Researcher: How can an antibody grip a largely helical patch that mixes greasy side chains with acids and bases? The target is a DUF488 family protein: MDRVLRMKRVYDPPAGDDGHRVLVDRLWPRGLAKEAARVDEWPKEVTPSTELRKWYHEDPDGRRDEFTRRYLHELDGPDQQAGLARLWAALGRGPVTLLTSAKDVAHSHVPVLVSVLEGKPGSGGHGGRPHGGGPKS

The starting Fv, numbered sequentially along each chain, is: VH: QVQLVQSGAEVKKPGSSVKVSCKASGGTFSDFFIIWVRQAPGQGLEWMGRILPVFGATNYAQKFQGRVTITADKSTTTAYMELSSLRSEDTAVYYCARQNLRRIFNGSDDWGQGTLVTVSS VL: DIQMTQSPSTLSASVGDRVTITCRASQSIYSYLAWYQQKPGKAPKLLIYKTSTLQSGVPSRFSGSGSGTEFTLTISSLQPDDFATYYCQQSSLRSSTFGQGTKLEIK

Predicted structure:
Amino acid sequence: MDRVLRMKRVYDPPAGDDGHRVLVDRLWPRGLAKEAARVDEWPKEVTPSTELRKWYHEDPDGRRDEFTRRYLHELDGPDQQAGLARLWAALGRGPVTLLTSAKDVAHSHVPVLVSVLEGKPGSGGHGGRPHGGGPKS
Amino acid sequence: QVQLVQSGAEVKKPGSSVKVSCKASGGTFSDFFIIWVRQAPGQGLEWMGRILPVFGATNYAQKFQGRVTITADKSTTTAYMELSSLRSEDTAVYYCARQNLRRIFNGSDDWGQGTLVTVSS
Amino acid sequence: DIQMTQSPSTLSASVGDRVTITCRASQSIYSYLAWYQQKPGKAPKLLIYKTSTLQSGVPSRFSGSGSGTEFTLTISSLQPDDFATYYCQQSSLRSSTFGQGTKLEIK
Repeated sequence: MDRVLRMKRVYDPPAGDDGHRVLVDRLWPRGLAKEAARVDEWPKEVTPSTELRKWYHEDPDGRRDEFTRRYLHELDGPDQQAGLARLWAALGRGPVTLLTSAKDVAHSHVPVLVSVLEGKPGSGGHGGRPHGGGPKS
Repeated sequence: QVQLVQSGAEVKKPGSSVKVSCKASGGTFSDFFIIWVRQAPGQGLEWMGRILPVFGATNYAQKFQGRVTITADKSTTTAYMELSSLRSEDTAVYYCARQNLRRIFNGSDDWGQGTLVTVSS
Repeated sequence: DIQMTQSPSTLSASVGDRVTITCRASQSIYSYLAWYQQKPGKAPKLLIYKTSTLQSGVPSRFSGSGSGTEFTLTISSLQPDDFATYYCQQSSLRSSTFGQGTKLEIK
């Protein structure tokens, strides 16, 4: 019953053990062709709103807690809940890798999404966490 | 209105299996999880697992992993819970309930009437 | 799985009393906490979901609050119909867990 959920930069090369590759950014990654990205799913409904993302990037270090609260609130919407249910079903079928263009995956929205999918605030993803710097918009 | 109607009471011997049905009358499966919960006499509620019939996806509580199988038949709008290797402590009322996939954290507001399963030698 | 512990296990109270039932999680959880009422021989009835949102048709004397590891159900003025057993439930995409229940009895 081990569900494998990973976080990865979309610019890192696809790996054979990535499984279902899910882009969790609102915008397509700059400079990356769709064929090269090998994205299997792009559920924009589970990503932060454009307004929330821009607001967070003005002061990521100071706004992390409030960003987390606002993003969790956005995820309560019906379309967001349905998107989360689809990702949950995918985890039952094999490994899932969440992809982002953020340079610092650990300070992006992706860990919040991972904790919701795993059902634990502050729980980490499986295996090693991606490294990185602060998010950029 | 959707009603969840469960199969009738059963008496089973230890080591056997039971399969309880839960039919959704007047509704669909497409937007709902079907949840299974049991309650032993004088005891609390115990979540067993769920199915999302539109995707055929299931998950089970760790306690029941390996003994429980939850299935669904979309053509009859019926979910099933099968519990194997029965023991006396599996004597309980077994409930099904539904949960909207667009409100997956809102709890369960529609419940079947319950099915008593008695396991005795 | 996350364990949910309710207190008290049994509570005696009179009509008109204000009562509070507590549910504690073994680790921090999100606000995805529901409260149910159950009477003997009946299926559970949903009262509150997402910690504090009242289910349609439930009297306003019921309320919920809490965050993190500690959550409460409050009945502001008990009515005769409120004597029952109460359960909390945490839900996640991975699994769900009920508390062991609180029996509310007439004093």

Modeller: It must cover the nonpolar parts without burying unpaired charges. Every structure and outcome here is computed, with nothing measured in a lab.

Researcher: Light-chain S28 and Y32 graze target P121 and D76, respectively, while light-chain S92 rests against target G119. If I introduce S28W/Y32K/S92E, does predicted binding go down?

Modeller: Yes, it drops sharply. No reliable pose emerges to show which mutation is responsible.

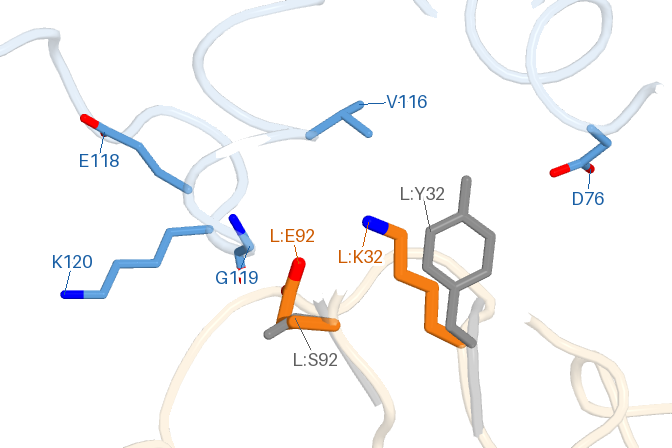
Light-chain Y32K/S92E is overlaid on the earlier pose near target D76 and G119, with old side chains gray, new ones orange and target residues blue. These views use one predicted model apiece and draw its polar contacts as dashes; a bond that most other predictions lack is treated as absent in the text.

Researcher: Heavy-chain L101 contacts target A82. Is heavy-chain L101K with light-chain Y32A an improvement or a regression?

Modeller: A large predicted regression, with no dependable pose. Burying a charge against alanine may be costly, but losing the tyrosine could also matter.

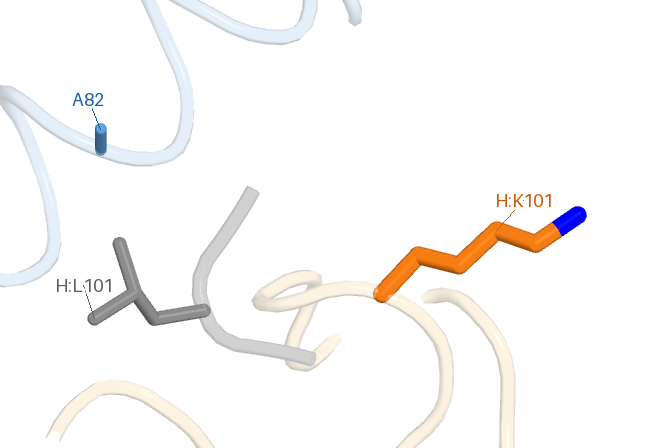
Heavy-chain L101K is overlaid on the earlier pose beside target A82.

Researcher: Light-chain Y30 lies against target L72, V116 and P121 and hydrogen-bonds to S115. Does heavy-chain L101M with light-chain Y30W/S92R make the binder less sticky?

Modeller: Yes, far less sticky in the prediction, and its placement is uncertain. The larger light-chain residues might crowd the target's loop.

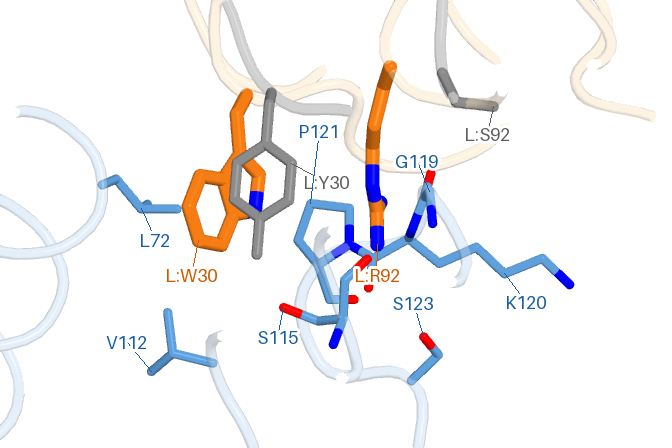
Light-chain Y30W/S92R is overlaid on the earlier pose near target L72, G119 and P121.

Researcher: Heavy-chain R50 brushes target W88, heavy-chain F55 meets target R86 and A89, and light-chain R94 skims target E118. Does heavy-chain R50T/F55M with light-chain Y30D/R94Y lower binding?

Modeller: Yes, predicted binding falls steeply, leaving no trustworthy pose. Removing aromatic contacts from both chains is a plausible cause.

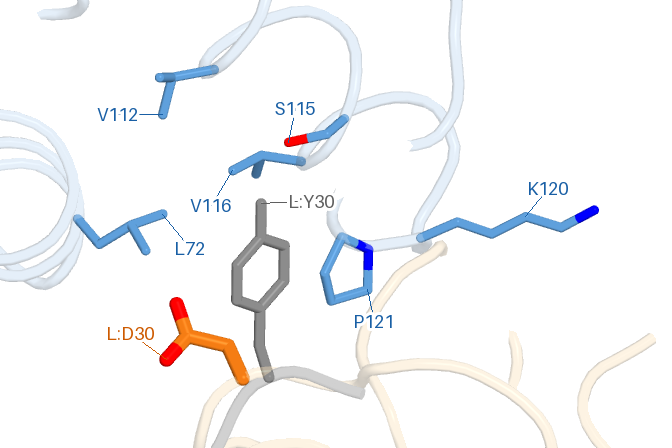
Light-chain Y30D is overlaid on the earlier pose near target L72, S115 and P121.

Researcher: Heavy-chain L52 touches target W88, and heavy-chain R103 hardly reaches target Q81. Is L52F/R103A an improvement or a regression over the start?

Modeller: A large predicted improvement, and both mutations carry forward. Heavy-chain F52, in CDR-H2, covers target A85 as well as W88, while contacts elsewhere rearrange. A flat ring probably suits this nonpolar surface, though removing the arginine may contribute.

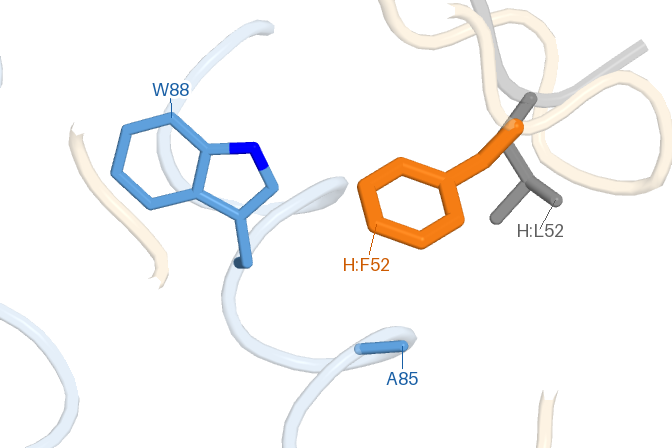
Heavy-chain L52F is shown with target A85 and W88.

Researcher: Light-chain L93 nestles among target L84, W88, V116 and L117. Is the binder less sticky with heavy-chain R50Y/F52S/A103L and light-chain L93M?

Modeller: Yes, it is predicted to be much less sticky, with no settled pose. Serine probably cannot replace the ring against target W88, although that mutation is not isolated.

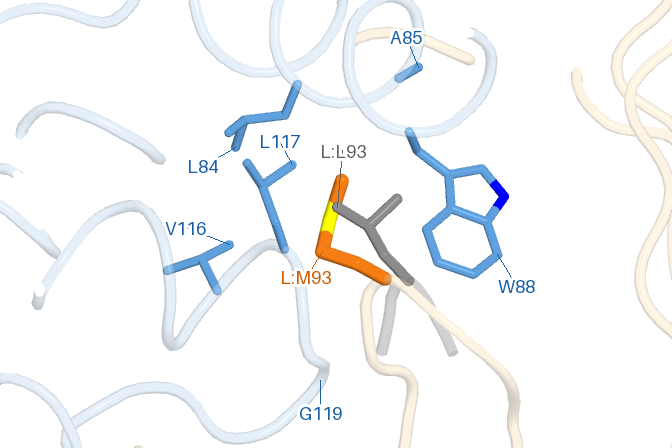
Light-chain L93M is overlaid on the earlier pose among target L84, W88, V116 and L117.

Researcher: Heavy-chain A57 touches target A89, light-chain Y30 meets target L72 and P121, and light-chain R94 sits near the like-charged target K120. Does heavy-chain F52L/A57V with light-chain Y30N/R94K reduce binding?

Modeller: Yes, computed binding drops sharply, and the pose shifts. Heavy-chain V57 reaches target R93 and light-chain N30 hydrogen-bonds to the target backbone, but heavy-chain L52 makes only glancing contact. The new contacts seem not to compensate for the lost rings.

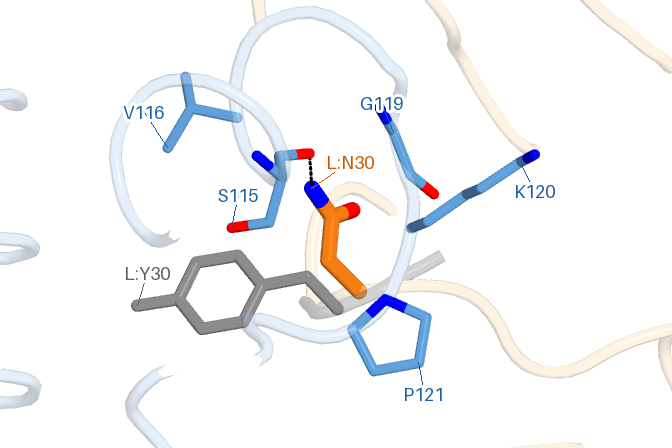
Light-chain Y30N is shown near target S115, G119 and K120, with the old binder overlaid on the new pose.

Researcher: Heavy-chain F55 now covers target A85, R86 and A89, while heavy-chain G56 has no steady partner. Is heavy-chain F55Y/G56D with light-chain R94K an improvement or a regression?

Modeller: A predicted improvement, making this the best design so far. Heavy-chain Y55 keeps those contacts and D56 gains none. Light-chain K94 grazes target E118 and G119, so less repulsion from target K120 may help.

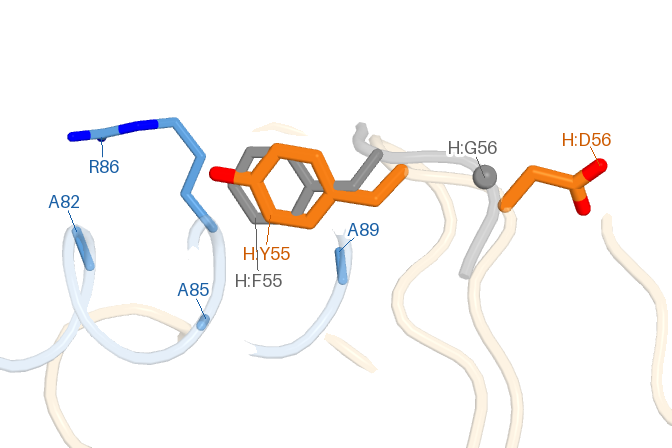
Heavy-chain F55Y/G56D is shown with target A85, R86 and A89.

Researcher: In CDR-H3, heavy-chain R102 forms a salt bridge with target D79. Heavy-chain I104 contacts target Q81 and A85, with a backbone hydrogen bond to Q81. Does heavy-chain R50Y/R102D/I104F make the binder less sticky?

Modeller: Yes, far less sticky as modelled. In a different pose, heavy-chain D102 pairs with target R93 and heavy-chain F104 loses steady contact. The reversed charge probably repels target D79.

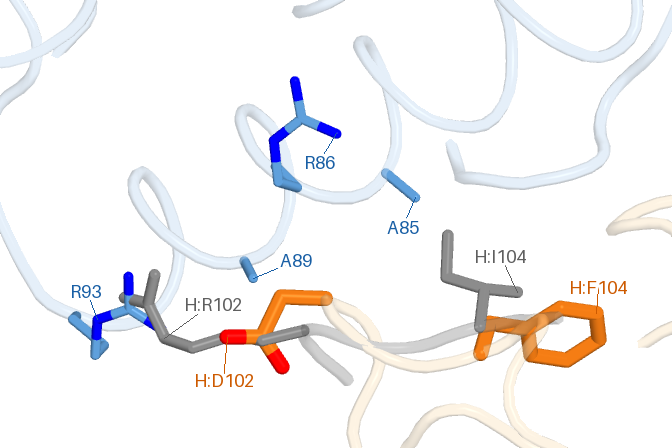
Heavy-chain R102D/I104F is shown with target A89 and R93, with the old binder overlaid on the new pose.

Researcher: Heavy-chain F105 leans on target Q81 and V116, and light-chain Y32 now hydrogen-bonds to target D76. Does heavy-chain F105L with light-chain Y32F/S92Y lower binding?

Modeller: Yes, predicted binding drops greatly, without a convincing pose. Phenylalanine lacks the hydroxyl for that bond, and tyrosine may be too bulky beside target G119.

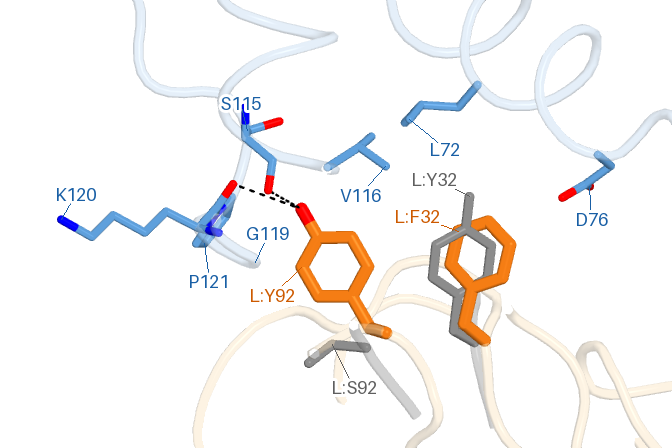
Light-chain Y32F/S92Y is shown with target D76, G119 and P121.

Researcher: Heavy-chain S30 and light-chain T51 make no lasting target contact. Is heavy-chain S30N/Y55E/A57V with light-chain T51A an improvement or a regression?

Modeller: A predicted regression. Heavy-chain E55 gains a salt bridge to target R93 but leaves A85 and R86, and light-chain Y32 loses its bond to target D76. The ring's coverage may be worth more than the charge pair.

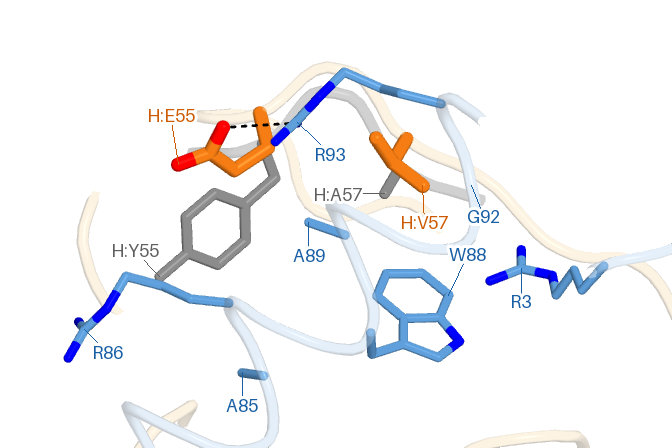
Heavy-chain Y55E/A57V is shown with target R86, W88, A89 and R93.

Researcher: Heavy-chain A103 only brushes target Q81, where heavy-chain F105 rests. Is the A103S/F105N design less sticky?

Modeller: Yes, much less, by prediction. The pose shifts, and heavy-chain N105 makes a backbone hydrogen bond to target Q81 but loses the ring's packing, suggesting that nonpolar bulk matters here.

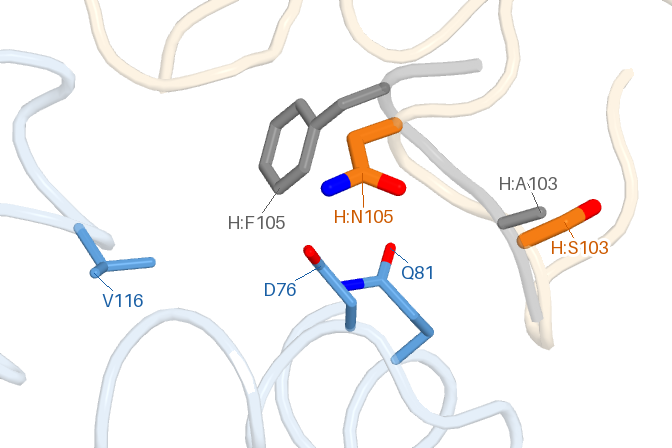
Heavy-chain A103S/F105N is shown with target D76, Q81 and V116.

Researcher: Heavy-chain A57 contacts target W88 and A89, heavy-chain T58 skims target R3 and W88, and heavy-chain L101 now only grazes target Q81, A82 and A85. Does heavy-chain A57V/T58S/L101V/I104L lower binding?

Modeller: No, predicted binding goes up, and these mutations are kept. Heavy-chain V57 extends to target G92 and R93. Heavy-chain V101 fits against target A82 and A85, hydrogen-bonding backbone to backbone with A82. Heavy-chain S58 and L104 preserve the earlier contacts. A closer fit along the helix may explain the gain, though A57V also appears in designs that fare worse.

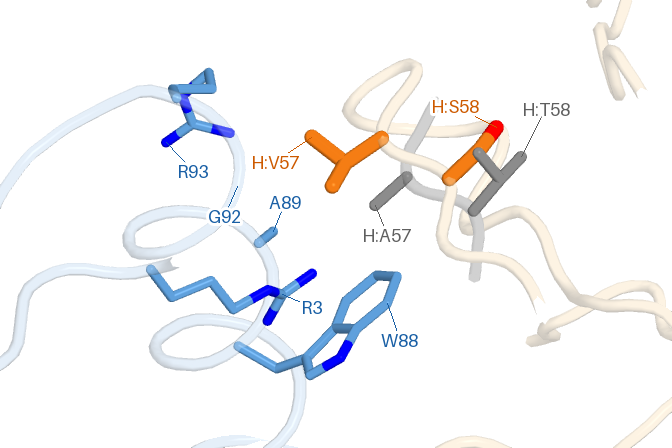
Heavy-chain A57V/T58S is shown with target W88, A89, G92 and R93.

Researcher: Heavy-chain F33 covers target A85 and W88, heavy-chain R102 still pairs with target D79, and light-chain L93 meets target W88, V116 and L117. Is heavy-chain F33I/R102Q with light-chain L93K an improvement or a regression?

Modeller: A large predicted regression, with no reliable pose. Losing the salt bridge and putting lysine among greasy residues could both hurt.

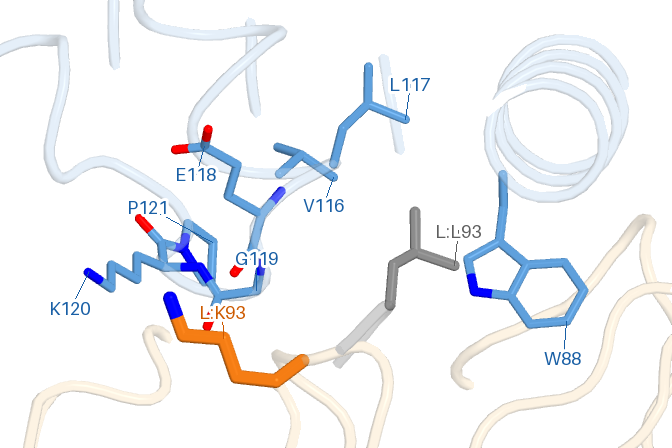
Light-chain L93K is overlaid on the earlier pose near target W88, V116 and L117.

Researcher: Which design is best overall?

Modeller: The one carrying heavy-chain L52F/F55Y/G56D/A57V/T58S/L101V/R103A/I104L and light-chain R94K, predicted to bind far better than the start: VH: QVQLVQSGAEVKKPGSSVKVSCKASGGTFSDFFIIWVRQAPGQGLEWMGRIFPVYDVSNYAQKFQGRVTITADKSTTTAYMELSSLRSEDTAVYYCARQNVRALFNGSDDWGQGTLVTVSS VL: DIQMTQSPSTLSASVGDRVTITCRASQSIYSYLAWYQQKPGKAPKLLIYKTSTLQSGVPSRFSGSGSGTEFTLTISSLQPDDFATYYCQQSSLKSSTFGQGTKLEIK

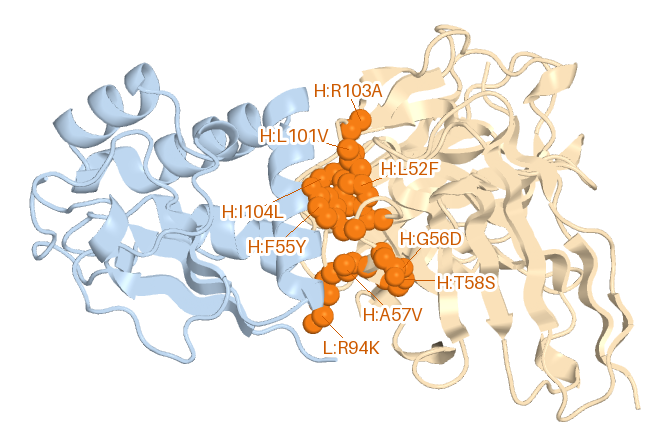
The final complex shows the target in pale blue, the binder in pale orange and mutated side chains as orange spheres.

Researcher: What does this target want from a binder?

Modeller: The predictions favor nonpolar cover around target A85, W88 and A89: aromatic heavy-chain F33, F52 and Y55, with aliphatic heavy-chain V57 and light-chain L93. Near target Q81 and A82, they favor hydrophobic heavy-chain V101, L104 and F105, with positive heavy-chain R102 facing target D79. Light-chain Y30 and Y32 supply rings against target P121, the latter also offering a hydroxyl to target D76, while small light-chain S92 fits beside target G119.

They disfavor trading these rings for small polar residues, adding charge to nonpolar contacts, and removing the partner of target D79. Because the mutations come in groups, each position's preference remains an inference.